Nanobody design against a TIGR02450 family Trp-rich protein

This site on a TIGR02450 family Trp-rich protein posed a problem of mixed chemistry. Its strands and loops set leucine, valine and tryptophan among charged and polar side chains, so a binder had to cover greasy surface without stranding polar groups. All structures and binding outcomes here came from calculation, not experiment.

Target sequence: MNRLNPRKLLLSKWTAAHPQRREKHFLVTELFCDEEGTVLDIELQAVLTRRCQRLSWQTLQNDSEWRMGWR

Starting nanobody sequence: DVQLVESGGGSVQAGGSLRLSCAASGRTSDIFATAWFRQAPGKEREFVVAISRSSGSPSYADSVKGRFTISVDNAKDTVYLQMNSLKPEDTAVYYCAAFGYLDSGLKIRQYWGLGTQVTVSS

The two are predicted to dock like this:
Amino acid sequence: MNRLNPRKLLLSKWTAAHPQRREKHFLVTELFCDEEGTVLDIELQAVLTRRCQRLSWQTLQNDSEWRMGWR
Amino acid sequence: DVQLVESGGGSVQAGGSLRLSCAASGRTSDIFATAWFRQAPGKEREFVVAISRSSGSPSYADSVKGRFTISVDNAKDTVYLQMNSLKPEDTAVYYCAAFGYLDSGLKIRQYWGLGTQVTVSS
């Protein structure tokens, strides 16, 4: 599992271990918090297609699917 | 906003070297990362190297590690890619990319140059 601090995920770079349709490299472009400031979700943008998706931040903990940095 | 202009491409024999430049102009203070990507004919554009302003640590694709070196001249808003030990497989159009904030700082923008051709002959 990737050990992450969700408050530091903004602008982080990620590589999909199993890329689809030219979407291999990603950037965290937004954090979504609850009323108390706890991070719940992130916006993840594919670099080449610019497609955005909103995911639970814990999705990035899965190191079989997500690698930290662009590789 | 931000404009990127690549230069330094050309033709070289295998084993040779080239140095690419990416000059940025405009609102460059909002850029937090720059990268090089490349695209060979008939292939998807692929990652080569990136460097972030915050860490200053570059990350390289495995295929270029040890042969390519990225560097930054902040006074000139210019990023360089030194390419050594070039192989025919390195033949591609090389694109500079920059990532920064919108005016409000709420959204991330990508800026891309038009690319510079690198051709490596056997």

Numbering runs sequentially along each chain, without an antibody scheme. Mutations always belong to the binder. Each variant was built on and compared with the reference, the best design up to that point.

The first variant combined F32Y, A50Y, S59P and K107Y. Binder Phe32 had rested on target Leu11 and Leu27, Ala50 and more loosely Ser59 on Trp70, while Lys107 had formed salt bridges with Glu30 and Glu43. Predicted affinity fell sharply. No reliable pose emerged; lost charge pairing and crowding at Trp70 were both plausible causes.

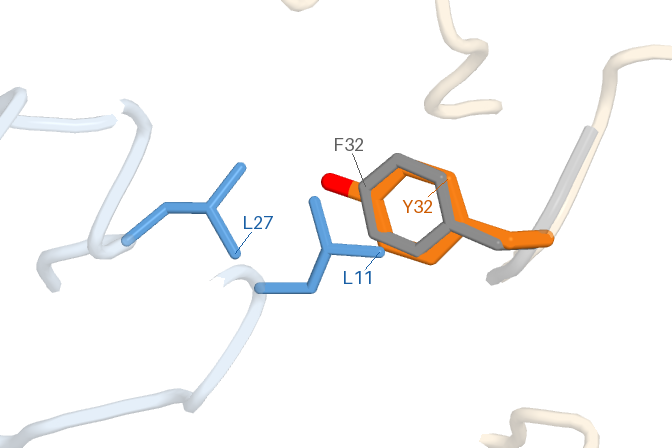
F32Y overlaid on the earlier pose near Leu11 and Leu27, with the old side chain gray, the new one orange and target residues blue. Each close-up shows one of several predicted models, with close polar atoms joined by dashes; the text goes by what most predictions agree on, which may be fewer bonds.

R109Y and Q110D changed neighbors in CDR3. Arg109 had no stable partner, but Gln110 had lain against target Val47 and Arg50, hydrogen bonding to Gln45, Arg50 and the Val47 backbone. The calculation strongly disfavored the pair. The binding mode was uncertain, though aspartate, shorter and unable to donate hydrogen bonds, could hardly have reproduced that network.

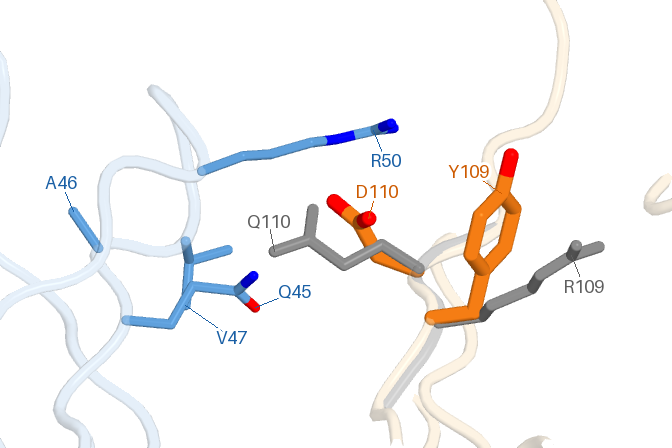
Q110D and R109Y overlaid on the earlier pose near Gln45, Val47 and Arg50.

F32S, F99Y, Y101F and I108L altered the hydrophobic face. Phe32, Tyr101 and Ile108 had shared target Leu11, with Ile108 also reaching Leu27 and Thr29, and Phe99 had covered Val47 and Trp70. Predicted affinity dropped steeply. Without a dependable pose, the loss of the ring at 32 was only one suspect.

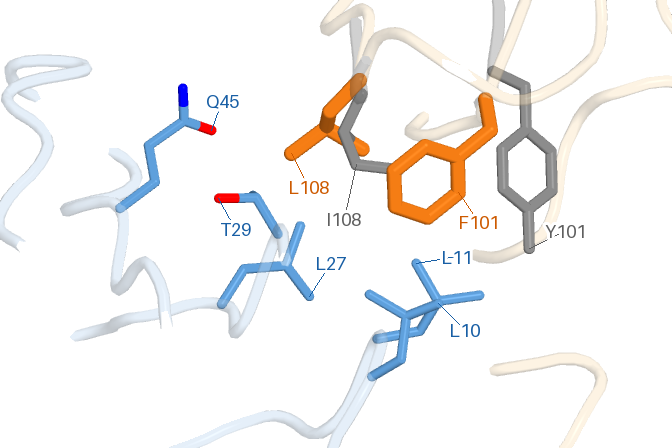
I108L and Y101F overlaid on the earlier pose near Leu11, Leu27 and Thr29.

A35M, S59Q, Y101R and I108F replaced two small residues that grazed target Trp70 and two that met Leu11. This set was heavily disfavored by the calculation. It could not be placed reliably, perhaps because of the added bulk.

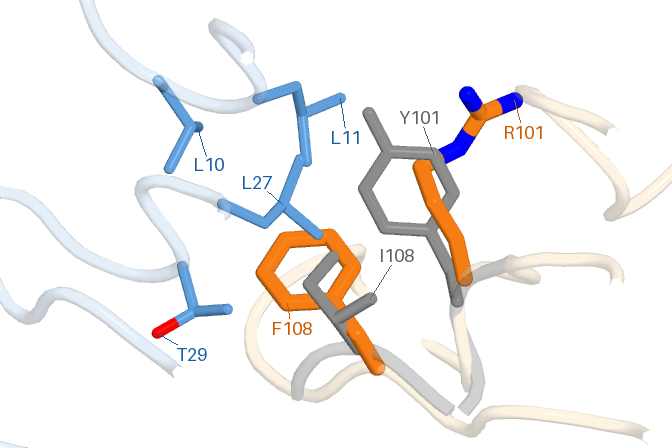
I108F and Y101R near Leu10, Leu11, Leu27 and Thr29.

Y101R was next paired with I108V, again replacing the tyrosine on target Leu11 and the isoleucine spanning Leu11, Leu27 and Thr29. Predicted affinity rose greatly, and this became the reference. Arg101 still lay on Leu11, Val108 kept only Thr29, and binder Phe99 gained Leu27. The smaller valine may have let the loop settle, while arginine's long stem could cover leucine with its charge exposed. Neither mutation was tested alone.

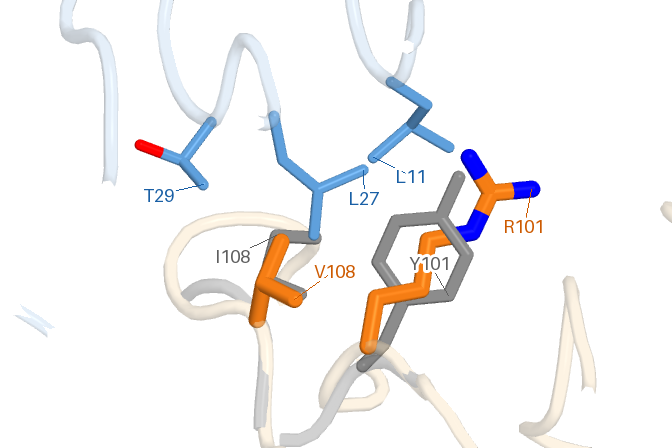
I108V and Y101R near Leu11, Leu27 and Thr29.

A33Q and Q110D replaced an alanine that brushed target Lys13 and the glutamine bonded to Gln45, Val47 and Arg50. Predicted affinity fell. Gln33 hydrogen bonded to Lys13 and the Leu11 backbone, and Asp110 formed a salt bridge with Arg50. These gains apparently did not repay the loss of the glutamine's network and of binder Trp112's contact with Leu48.

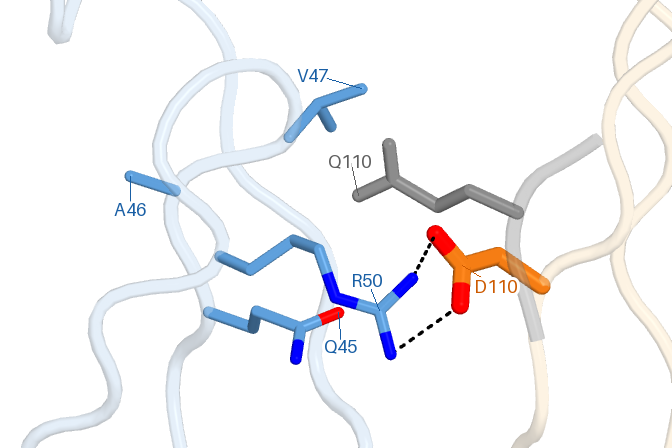
Q110D near Gln45, Val47 and Arg50.

R101N and V108L changed the residues on target Leu11 and Thr29, respectively. The calculation disfavored them by a wide margin. Leu108 added Leu27, but Asn101 held no lasting contact, suggesting that a short polar side chain served the leucine surface poorly.

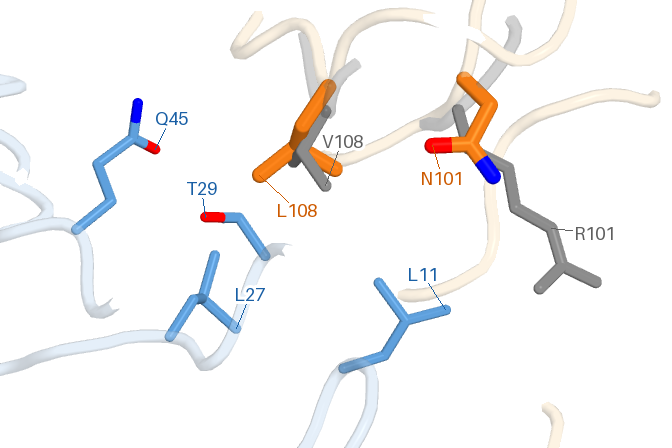
V108L and R101N near Leu11, Leu27 and Thr29.

F32M, A33S, S52K and R101T replaced Phe32 and Arg101 on target Leu11, and Ala33 and Ser52 at the edge of Lys13. A large fall in predicted affinity followed. Met32 kept Leu11 and Ser33 bonded to Lys13, but Thr101 only skimmed the leucines. The pose shifted, breaking the contacts of binder Phe47 with Arg71 and Gln110's hydrogen bond to Arg50. Lys52 found no partner, possibly repelled by Lys13.

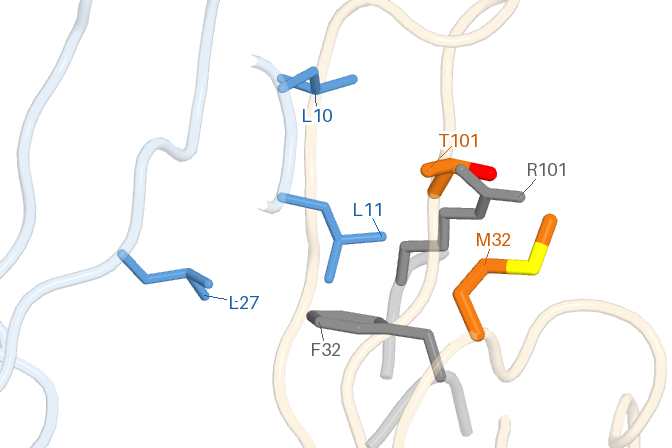
F32M and R101T near Leu10, Leu11 and Leu27.

R101Y and Q110F put rings in place of the arginine on target Leu11 and the glutamine beside Gln45, Val47 and Arg50. Predicted affinity fell far below the reference. No trustworthy pose resulted, though phenylalanine could not have supplied the glutamine's hydrogen bonds.

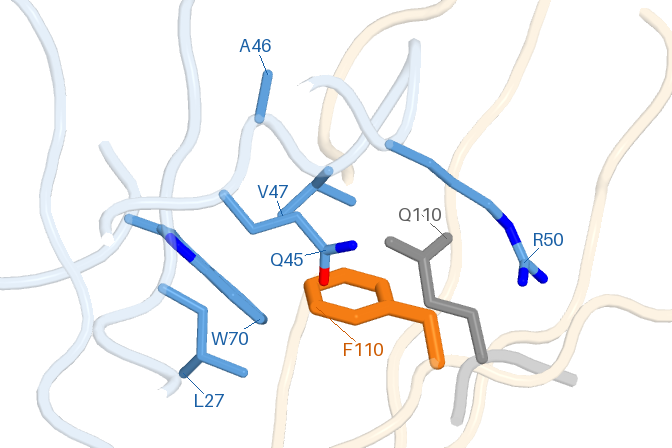
Q110F near Gln45, Val47 and Arg50.

F32W and V108P replaced the phenylalanine on target Leu11 and the valine on Thr29. The calculation disfavored this variant. Both new residues touched Leu11 and Leu27, and Pro108 kept Thr29, but binder Phe99 lost Leu27. They may simply have displaced a useful contact.

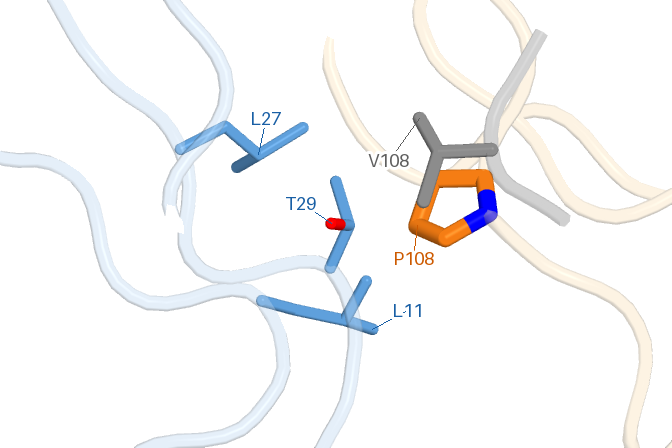
V108P near Leu11, Leu27 and Thr29.

S59Y and R101T changed the serine at the fringe of target Trp70 and the arginine on Leu11. Predicted affinity declined markedly. Tyr59 reached Lys13 and Gly69, and Thr101 kept Leu11, so the contacts did not explain the decline.

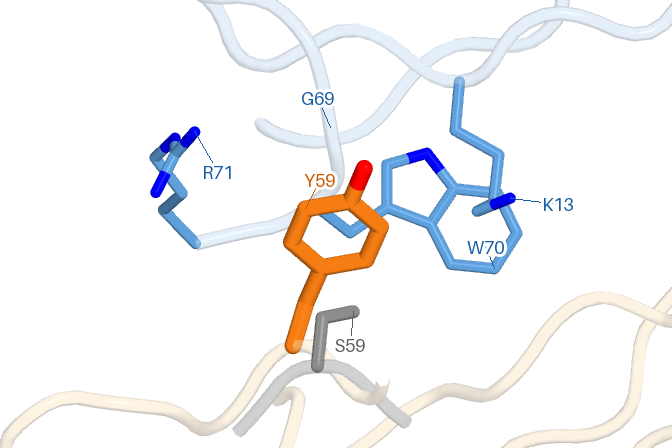
S59Y near Lys13, Gly69 and Trp70.

S52E, F99W, R101K and Q110D came together. Ser52 had grazed target Lys13, Phe99 had covered Leu27, Val47 and Trp70, Arg101 had met Leu11, and Gln110 had held its hydrogen bonds. Predicted affinity was essentially unchanged, and the reference stood. Trp99 and Lys101 kept their predecessors' partners, while Glu52 paired with Lys13 and Asp110 with Arg50. The new salt bridges may have offset the lost glutamine bonds.

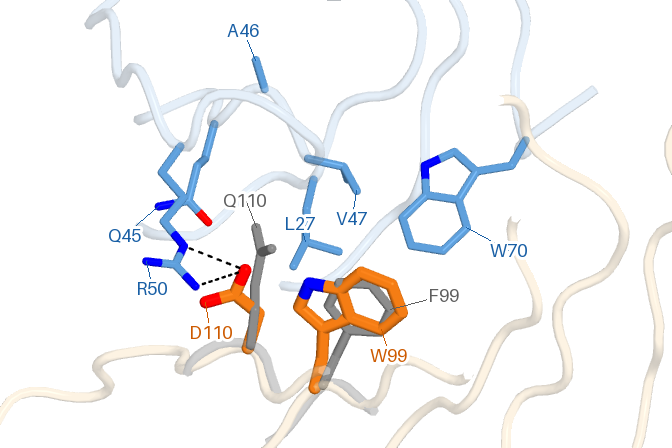
Q110D and F99W near Leu27, Gln45, Val47, Arg50 and Trp70.

A35L and F99Y changed an alanine just reaching target Trp70 and the ring over Leu27, Val47 and Trp70. The calculation strongly disfavored the combination. Leu35 met Val47 and Trp70, and Tyr99 bonded to Gln45. However, binder Gln110 lost Gln45 and Phe47 lost Trp70 and Arg71, so the additions seemed to compete with existing contacts.

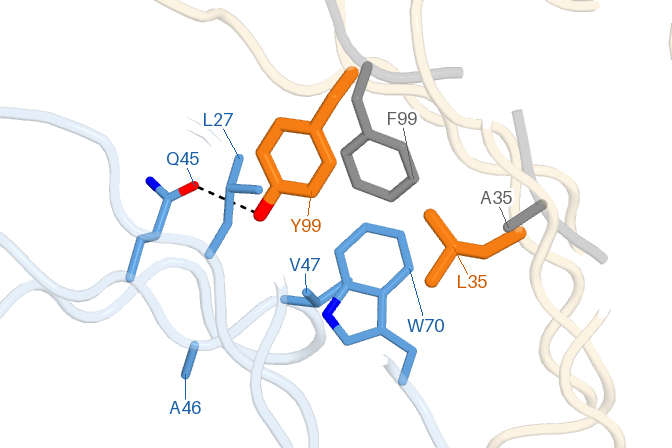
F99Y and A35L near Leu27, Gln45, Val47 and Trp70.

A35I, S52G, S59M and F99I replaced that same ring and three small residues bordering target Trp70 or Lys13. Predicted affinity plunged. The pose was unresolved; branched side chains may have fitted poorly against the flat tryptophan.

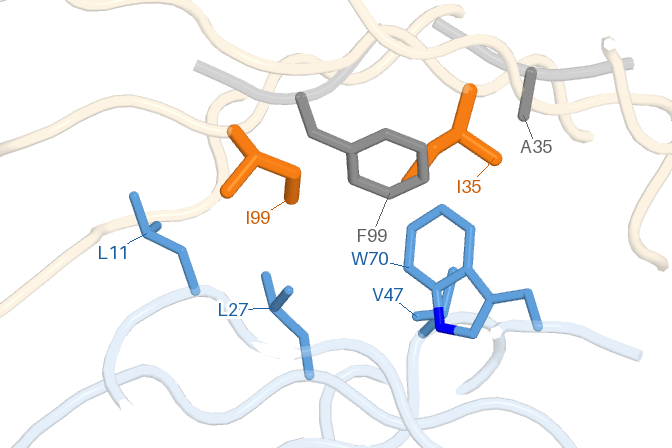
F99I and A35I near Leu27, Val47 and Trp70.

P58T and R101Y replaced a proline with no regular partner and the arginine on target Leu11. The pair was much disfavored by the calculation. Thr58 stayed clear and Tyr101 touched Leu11, leaving the contacts uninformative. Losing arginine's charge or flexibility was one possible cause.

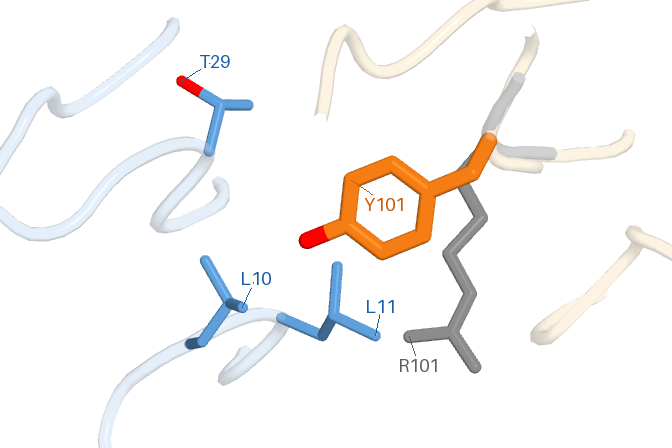
R101Y near Leu10, Leu11 and Thr29.

F32W and L106T changed the ring on target Leu11 and a leucine that skimmed Thr29. Predicted affinity went down. Thr106 remained marginal, while Trp32 spread onto Leu27 and binder Arg101 lost Leu11. As before, the larger ring may have crowded a neighbor.

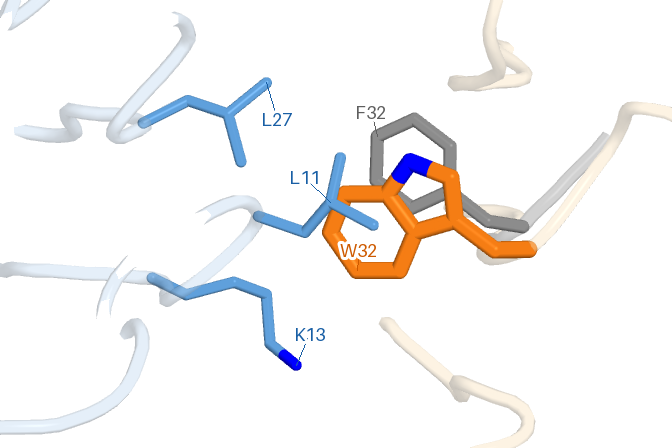
F32W near Leu11, Lys13 and Leu27.

S59R, R101G, V108K and Q110A replaced residues beside target Trp70, Leu11, Thr29 and Gln45, respectively. The calculation weighed heavily against them. No credible pose was found, plausibly because glycine and alanine stripped away side chains that had engaged the target.

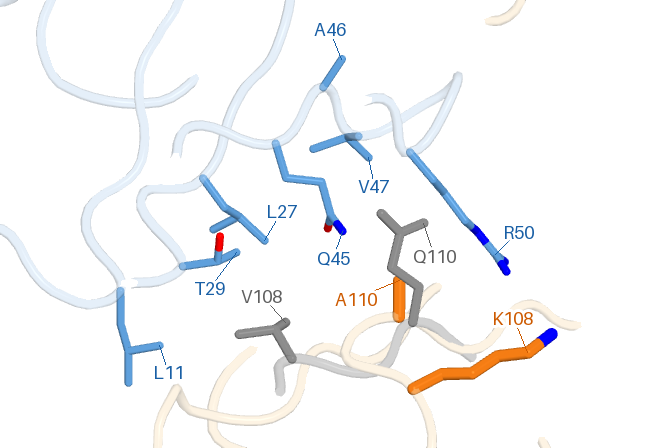
Q110A and V108K overlaid on the earlier pose near Thr29, Gln45, Val47 and Arg50.

D30N, S52E, P58T and L106G altered the periphery. Asp30 and Pro58 had no steady partners, while Ser52 brushed target Lys13 and Leu106 brushed Thr29. Predicted affinity rose, making this the new reference. Glu52 formed a salt bridge with Lys13, and the other three made no lasting contact. That charge pair was the likeliest contributor, although it was not isolated.

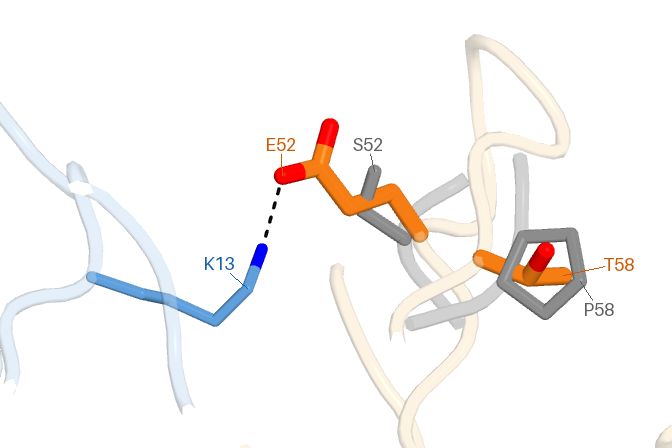
S52E and P58T with target Lys13.

F99W and G105T replaced the ring on target Leu27, Val47 and Trp70 and a glycine without a stable contact. The calculation disfavored the change. Thr105 stayed clear and Trp99 kept the same partners, but binder Gln110 lost its bond to Gln45 and its packing on Val47. The larger ring may have nudged it aside.

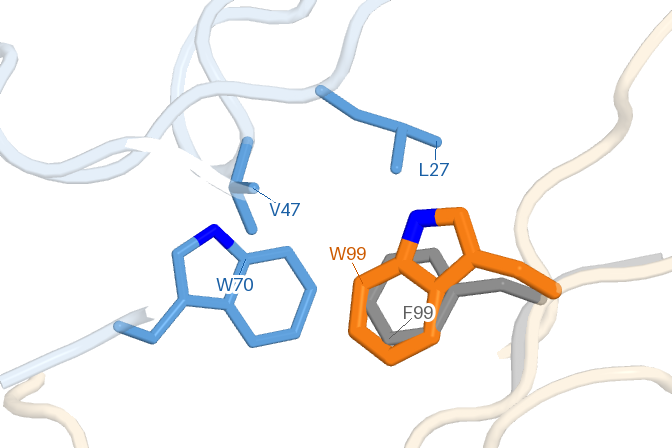
F99W near Leu27, Val47 and Trp70.

The best design overall carried Y101R, I108V, D30N, S52E, P58T and L106G. Its predicted affinity was far above that of the start, and its modelled interface was confident.

Final sequence: DVQLVESGGGSVQAGGSLRLSCAASGRTSNIFATAWFRQAPGKEREFVVAIERSSGSTSYADSVKGRFTISVDNAKDTVYLQMNSLKPEDTAVYYCAAFGRLDSGGKVRQYWGLGTQVTVSS

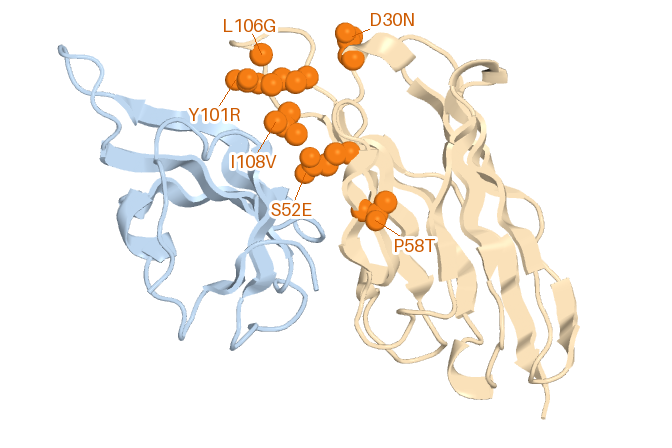
The final complex, with the target pale blue, the binder pale orange and side chains that differ from the start as orange spheres.

On this target, the predictions favored a snug hydrophobic center: binder Phe99 across target Leu27, Val47 and Trp70, Phe32 on Leu11, and a small Ala50 against Trp70. The framework extended it, with binder Phe47 on His25, Trp70 and Arg71, and Phe37, Arg45 and Trp112 around Leu48, although these framework positions were never varied.

Around that center, the calculation favored a long, positive side chain at binder position 101 near target Leu10 and Leu11, a compact valine at 108 against Thr29, and glutamate at 52 facing Lys13. Glutamine at 110 suited Gln45 and the Val47 backbone, and aspartate there broke even only once, alongside other mutations. Variants with bulkier residues at 32, 35, 59, 99 or 108, or with an uncharged residue at 101, never improved on their reference. Because mutations always came in groups, these preferences remained inferences, but added contacts were repeatedly disfavored when they came at the expense of established ones.